User: What is the target, and where does the nanobody sit on it?

Target sequence: MASVDPIPFAGEQTLSLRQIDELNGLAKGSSFRLFKTCEEELVEGRDFYWLNAELHAGFIDQLKREGRIYATTRNLVLLTRSGYEQIRIRSRS

Starting nanobody: QVQLQESGGGLVQPGGSLRLSCAASGFTVGSYAMNWVRQAPGEGREWVSSIIPGFDATYYADSVKGRFTIARDNVKNTLYLLMDSLKSDDTAVYYCARNNRRSYTDEFETVSWGQGTQVTVSS

Backbone model:
């Protein structure tokens, strides 16, 4: 079962795109598609962290086992509070 | 051609310090997200630290936060890892790595790796 408990990373509390889908009652992949449409307007290190599967394999595998990210996830996007707020703003327009 | 060559490893006592260097060629180190990753004998790779271009935002694994510092010198085209308060658990081969990412949603993005430098913390 997916968890909505934030994911600690780099000293921050973050949310995966799966967690955002679940929090907002959205279909699987909704938040990923929204992120994809606005990624150029978001700032890595402020709004989100991008974790490459080769660099973060153990952490990503653990999150999959815990149901906190989709099992099909390869490279992982984790949104900070700022990033989540930016995504929410853009989903209303 | 992208090349990464680590140096600065060695044997150090617990509580000691080391500075690792990663000389980069074939690209500008300040233009890419750069990482340190380590691998202890018989274990998987463990991400240690990253530095992000633009803002020079840095972030660290919880196991090293407060003890390690990632930095870069764009003039020398070199990435550094300054390690203080070393513990036996820090013993590993340390790799410099460049994210080859073109898009945050490209599932097939890869990493370019260096050859590694050994850090051994023992009394």
């Amino acid at each position: 079962m997916a968890s909505v408990d934030p994911i600690p990373f780099a000293g921050e509390q973050t949310l995966s795109l799966r967690q955002i889908d679940e929090l907002n009652g959205l279909a699987k992949g909704s938040s990923f598609r929204l992120f994809k449409t606005c990624e150029e307007e978001l700032v890595e290190g402020r709004d989100f962290y991008w974790l490459n599967a080769e660099l973060h394999a153990g952490f990503i595998d653990q999150l999959k086992r815990e149901g906190r990210i989709y099992a099909t996830t390869r490279n992982l996007v984790l949104l900070t509070r700022s990033g989540y707020e930016q995504i929410r703003i853009r989903s209303r327009s | 051609q992208v090349q990464l060559q680590e140096s600065g490893g060695g044997l150090v006592q617990p509580g000691g310090s080391l500075r690792l260097s990663c000389a980069a060629s074939g690209f500008t180190v300040g233009s890419y997200a750069m990482n340190w990753v380590r691998q202890a004998p018989g274990e998987g790779r463990e991400w240690v630290s990253s530095i992000i271009p633009g803002f020079d935002a840095t972030y660290y694994a919880d196991s090293v936060k407060g003890r390690f510092t990632i930095a870069r010198d764009n003039v020398k085209n070199t990435l550094y890892l300054l390690m203080d308060s070393l513990k036996s658990d820090d013993t590993a081969v340390y790799y410099c790595a460049r994210n080859n990412r073109r898009s945050y949603t490209d599932e097939f993005e890869t990493v370019s790796w260096g050859q590694g430098t050994q850090v051994t913390v023992s009394s």

Model: The target is a KilA-N DNA-binding domain-containing protein from Gammaproteobacteria. Its site includes strand residues F9, Y49, W50 and N52, helical residues F32, F35, K36 and E39, and loop residues E44, E54 and L55. Every structure and outcome here is computed rather than measured.

User: What does R101->Y do in the nanobody's CDR3?

Model: Computed binding holds steady, so the starting design remains the current lead. Tyrosine gives up arginine's salt bridge to target E44 and its contact with W50. The binder's neighboring R102 takes over both, which probably cushions the loss.

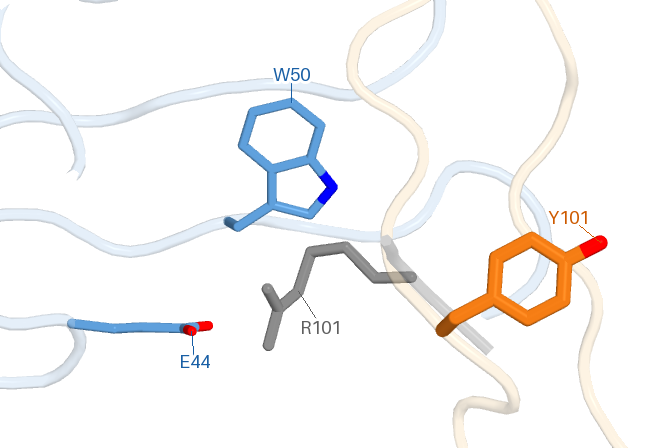
R101->Y near target E44 and W50, with the old side chain gray, the new one orange and target residues blue. Dashes in these pictures mark polar contacts in a single prediction; a bond that most other predictions lack is treated as absent in the text.

User: And N99->L?

Model: Computed binding goes up sharply, and this candidate becomes the current lead. Asparagine rests against target W50, while leucine reaches N52 too. A nonpolar side chain plausibly suits the tryptophan ring better than an amide does.

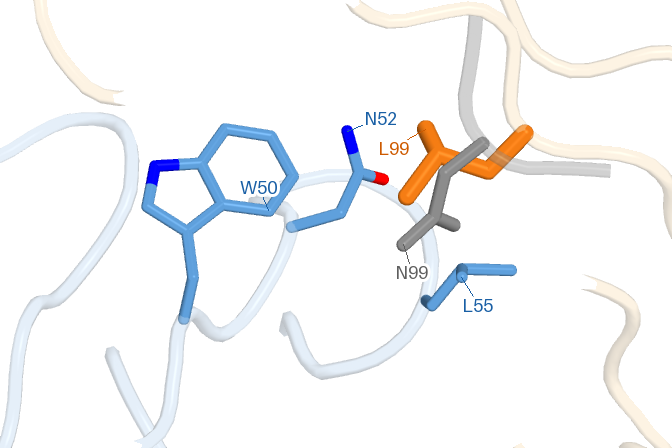
N99->L beside target W50, N52 and L55.

User: How does F55->T + E109->A compare?

Model: It takes computed binding up, and both replacements carry forward. Threonine grazes target V43, where phenylalanine has no stable contact in the preceding lead. Alanine still meets target W50 but drops glutamate's polar links to N52, R74 and N75, while binder D106 gains a backbone hydrogen bond to target N75. Neither replacement can be credited alone.

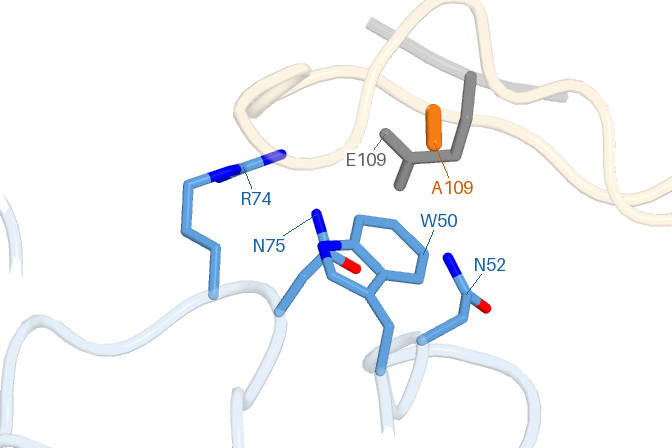
E109->A among target W50, N52, R74 and N75.

User: What about G30->D in CDR1?

Model: Computed binding is essentially unchanged, and the current lead stays. Neither residue makes lasting contact with the target.

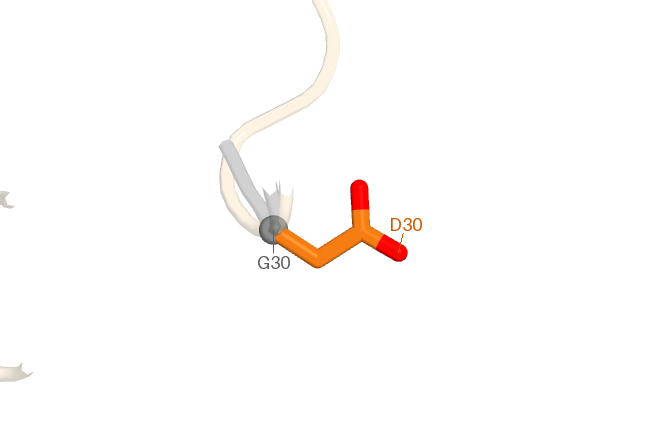
G30->D, with no target residue near enough to draw.

User: And I52->Q in CDR2?

Model: Computed binding goes down, so isoleucine stays. It lies against target E44, which glutamine only brushes. Losing that fit may be the cost.

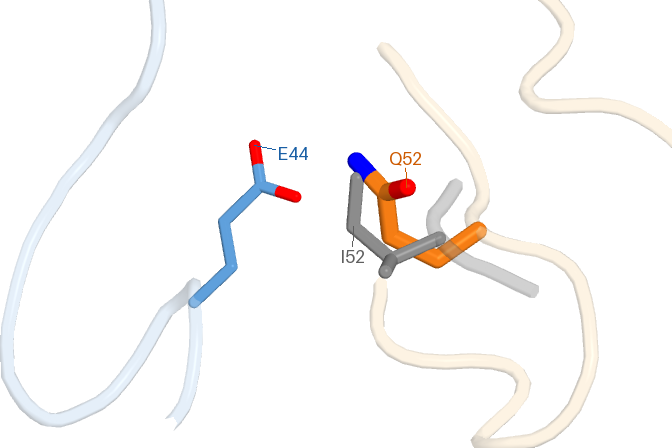
I52->Q next to target E44.

User: What happens with Y59->D + R101->K?

Model: Computed binding goes down steeply, and the pair is set aside. Tyrosine contacts target A10 and Y49 and hydrogen-bonds to E44, whereas aspartate merely skims F9 and A10. Lysine keeps arginine's charge but loses the salt bridge to target E44 and the W50 contact. Either loss could matter.

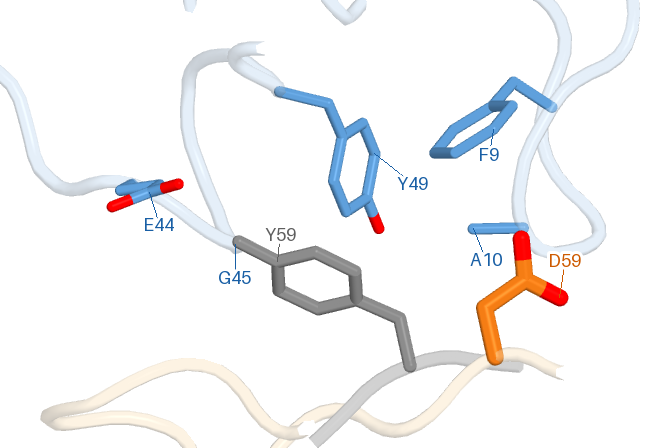
Y59->D near target F9, A10, E44 and Y49.

User: And R101->V alone?

Model: This sends computed binding far down, so arginine stays. Valine holds neither target E44 nor W50. Unlike in the tyrosine candidate, binder R102 does not step in, which may explain the difference.

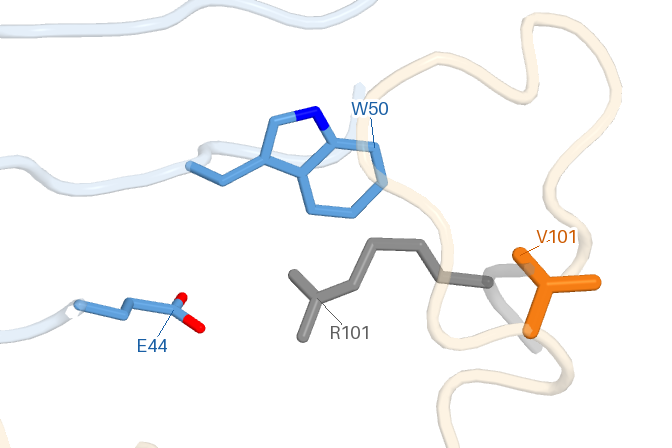
R101->V with target E44 and W50.

User: How about I52->V + A57->I?

Model: Computed binding goes up, making this the current lead. Valine preserves the contact with target E44. At binder position 57, alanine hardly reaches target E44, while isoleucine settles against G45. That added surface may help, though the two replacements are not tested separately.

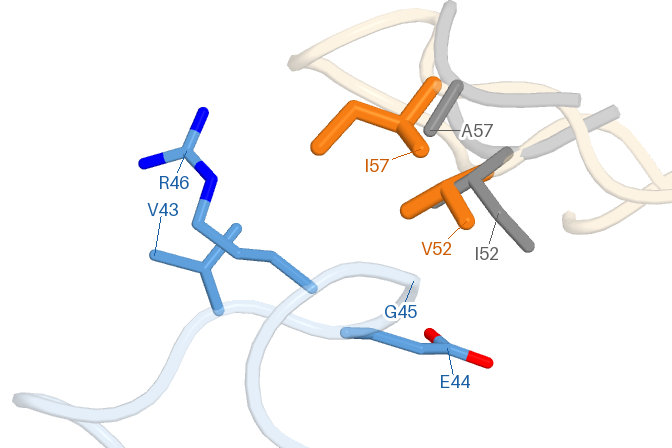
I52->V + A57->I along target V43, E44, G45 and R46.

User: What does V111->E do in CDR3?

Model: Computed binding goes down a long way, and valine is kept. Valine sits against target E54 and L55. Glutamate loses the L55 contact and brings a negative charge close to E54, so repulsion is a likely cause. Binder W113 also loses its hold on target E54.

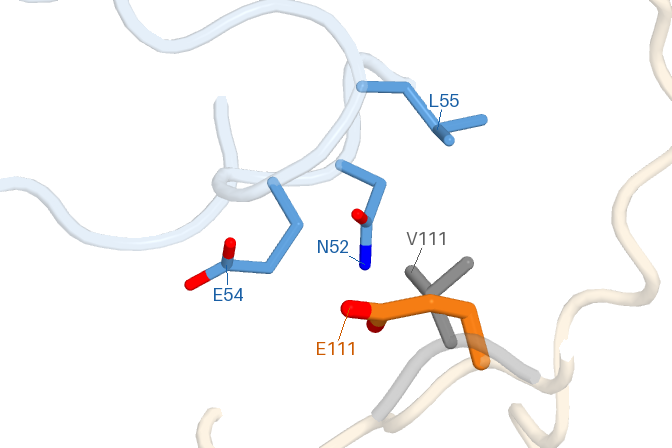
V111->E beside target N52, E54 and L55.

User: And E107->Q + A109->K?

Model: With this pair computed binding goes down, and neither is retained. Glutamine loses glutamate's faint contacts with target R74 and N75, while lysine meets W50 as alanine does. The backbone hydrogen bond from binder D106 to target N75 disappears, which may contribute.

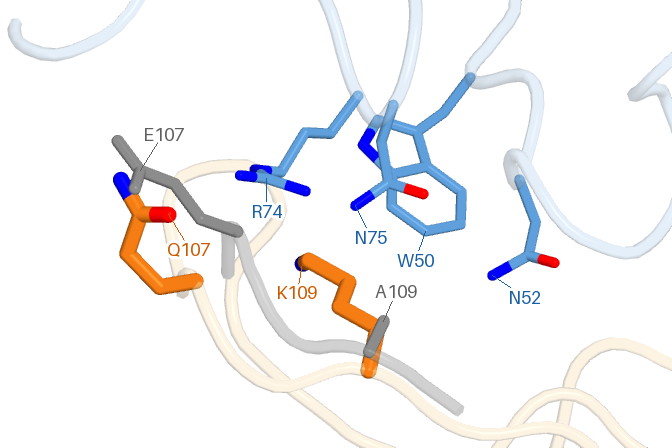
E107->Q + A109->K near target W50, N52, R74 and N75.

User: What about N35->I + L99->T?

Model: Computed binding goes down, leaving the current lead in place. Isoleucine touches target L55 just as asparagine does. Threonine keeps target W50 but lacks leucine's reach to N52. That fits a preference for leucine here, although the paired replacement prevents a firm assignment.

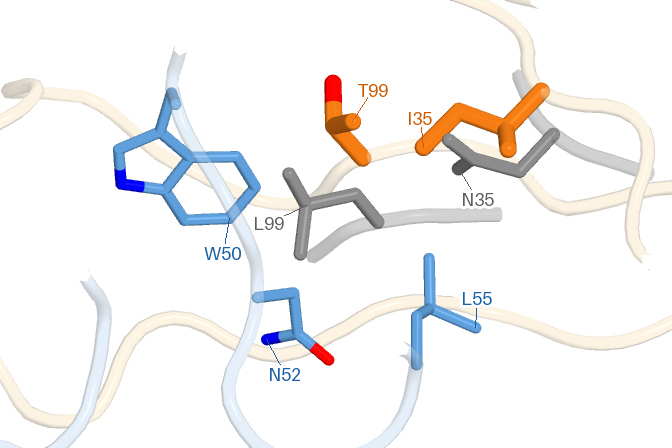
N35->I + L99->T by target W50, N52 and L55.

User: How does T105->D fare?

Model: Computed binding stays about level, so threonine remains. Its packing against target F32 and K36 gives way to a salt bridge with K36, but aspartate also sits near the target's acidic E39. The gain and costs may cancel.

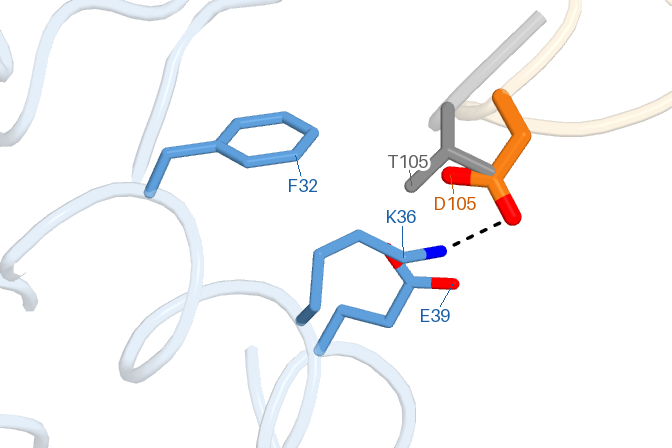
T105->D among target F32, K36 and E39.

User: And N35->L + A109->T?

Model: Computed binding goes down markedly, and the candidate is dropped. The two positions keep their respective contacts with target L55 and W50, and threonine adds a backbone hydrogen bond to target N52. These contacts do not explain the decline.

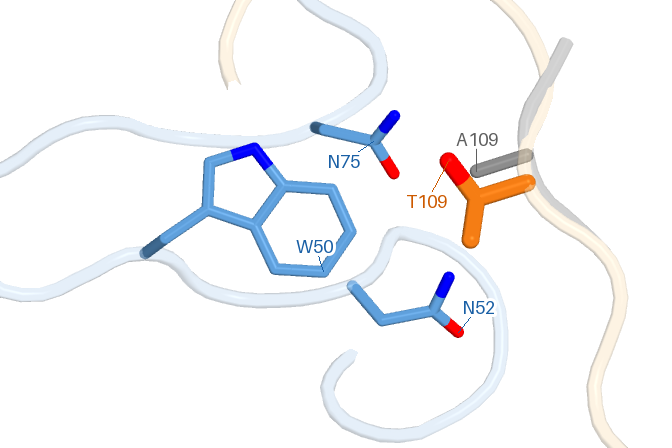
A109->T near target W50, N52 and N75.

User: What comes of V52->A + T105->S?

Model: There is little change in computed binding, and the current lead stands. Alanine only skims target E44, where valine fits closely. Serine trades threonine's packing on target F32 and K36 for glancing contacts with K36 and E39. Together, these smaller side chains seem tolerated.

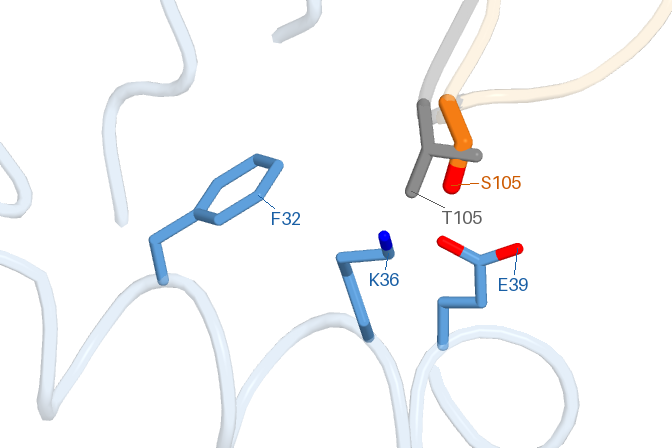
T105->S beside target F32, K36 and E39.

User: And V52->K + R101->K?

Model: Computed binding goes down heavily, so neither carries forward. Binder K52 scarcely reaches target E44, which valine rests against. Binder K101 keeps target W50 but loses arginine's salt bridge. Positive charge near target E44 apparently needs suitable geometry to help.

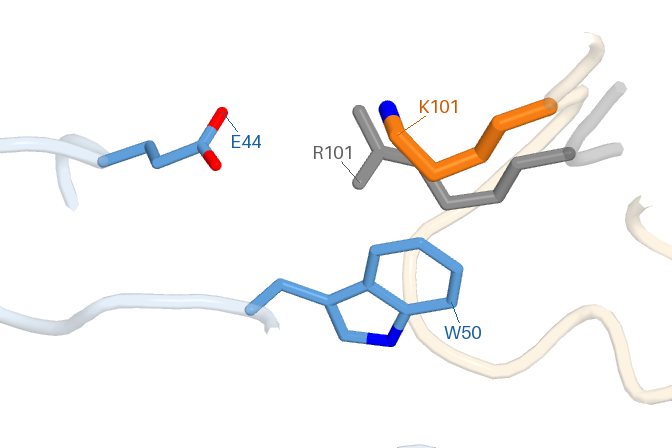
R101->K with target E44 and W50.

User: What about V111->Y?

Model: It brings computed binding down, and valine stays. Tyrosine keeps target E54 and L55 and adds N52, but binder L99 loses its own contact with that asparagine. The large ring may be crowding its neighbor.

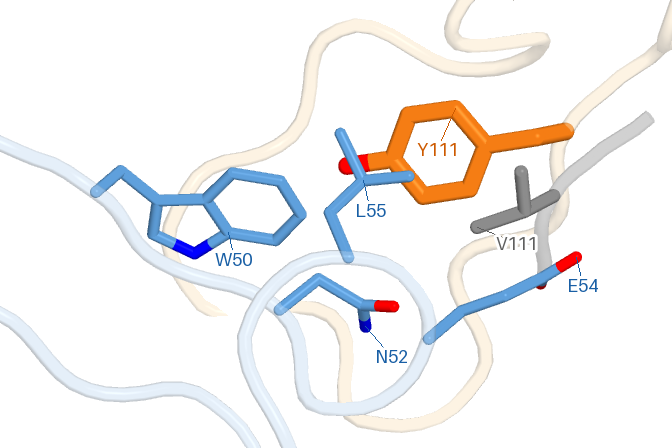
V111->Y near target W50, N52, E54 and L55.

User: How does Y59->F + V111->K compare?

Model: Computed binding goes far down, with no reliable bound arrangement predicted, and the current lead is kept. In that lead, tyrosine contacts target F9, A10 and Y49, and valine contacts E54 and L55. What the new residues touch is uncertain, so neither can be singled out.

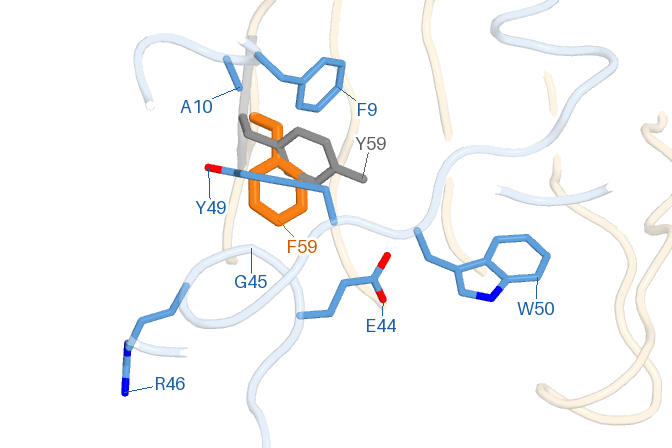
Y59->F, overlaid on the earlier design's pose, near target F9, A10, E44 and Y49.

User: And A97->L + V111->L?

Model: Computed binding hardly moves, so the pair is not adopted. Binder L97 fits against target L55, which alanine only grazes, and binder L111 keeps valine's contacts with target E54 and L55. Losses elsewhere, including the hydrogen bond from binder W113 to target E54, may offset the added packing.

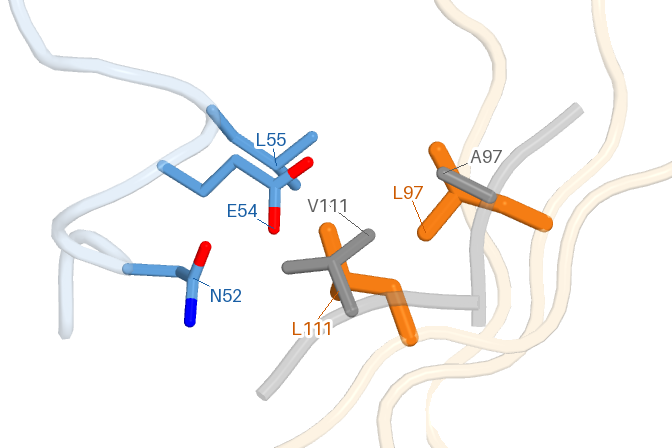
A97->L + V111->L beside target N52, E54 and L55.

User: Which candidate ranks highest overall?

Model: The one carrying I52->V + F55->T + A57->I + N99->L + E109->A. Its computed binding is far above the start's, and its interface is predicted with confidence.

Its sequence: QVQLQESGGGLVQPGGSLRLSCAASGFTVGSYAMNWVRQAPGEGREWVSSIVPGTDITYYADSVKGRFTIARDNVKNTLYLLMDSLKSDDTAVYYCARLNRRSYTDEFATVSWGQGTQVTVSS

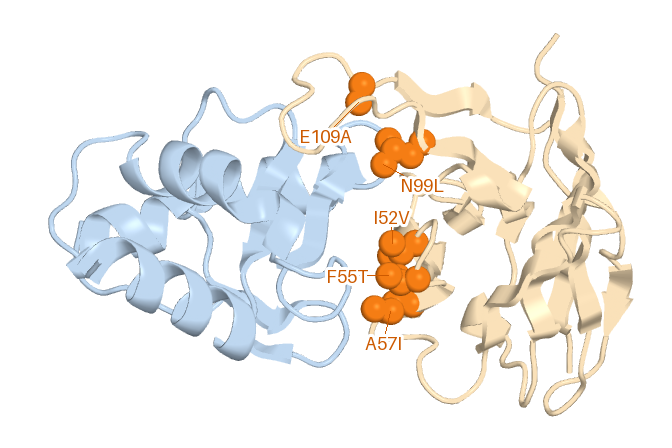
The final complex, with the target pale blue, the binder pale orange and side chains that differ from the start as orange spheres.

User: So what does this target want from a binder?

Model: The predictions favor close packing around target W50, supplied by binder L99, R101, Y104 and A109. Leucine at 99 is the clearest single gain. Arginine at 101 also pairs with target E44, and its removal is tolerated only when binder R102 takes over. Alanine at 109 looks suitable, though only paired replacements support it.

Along target E44 and G45, the predictions favor nonpolar side chains at binder positions 52 and 57, with binder Y59 covering target F9, A10 and Y49. Against target E54 and L55, they favor valine or perhaps leucine at binder position 111. Binder W47, Y104 and W113 add aromatic contacts but are never varied, while positions 30 and 105 tolerate the replacements tried.

The predictions argue against glutamate or a bulky ring at binder position 111, long polar side chains at 52, and treating lysine as a stand-in for arginine at 101.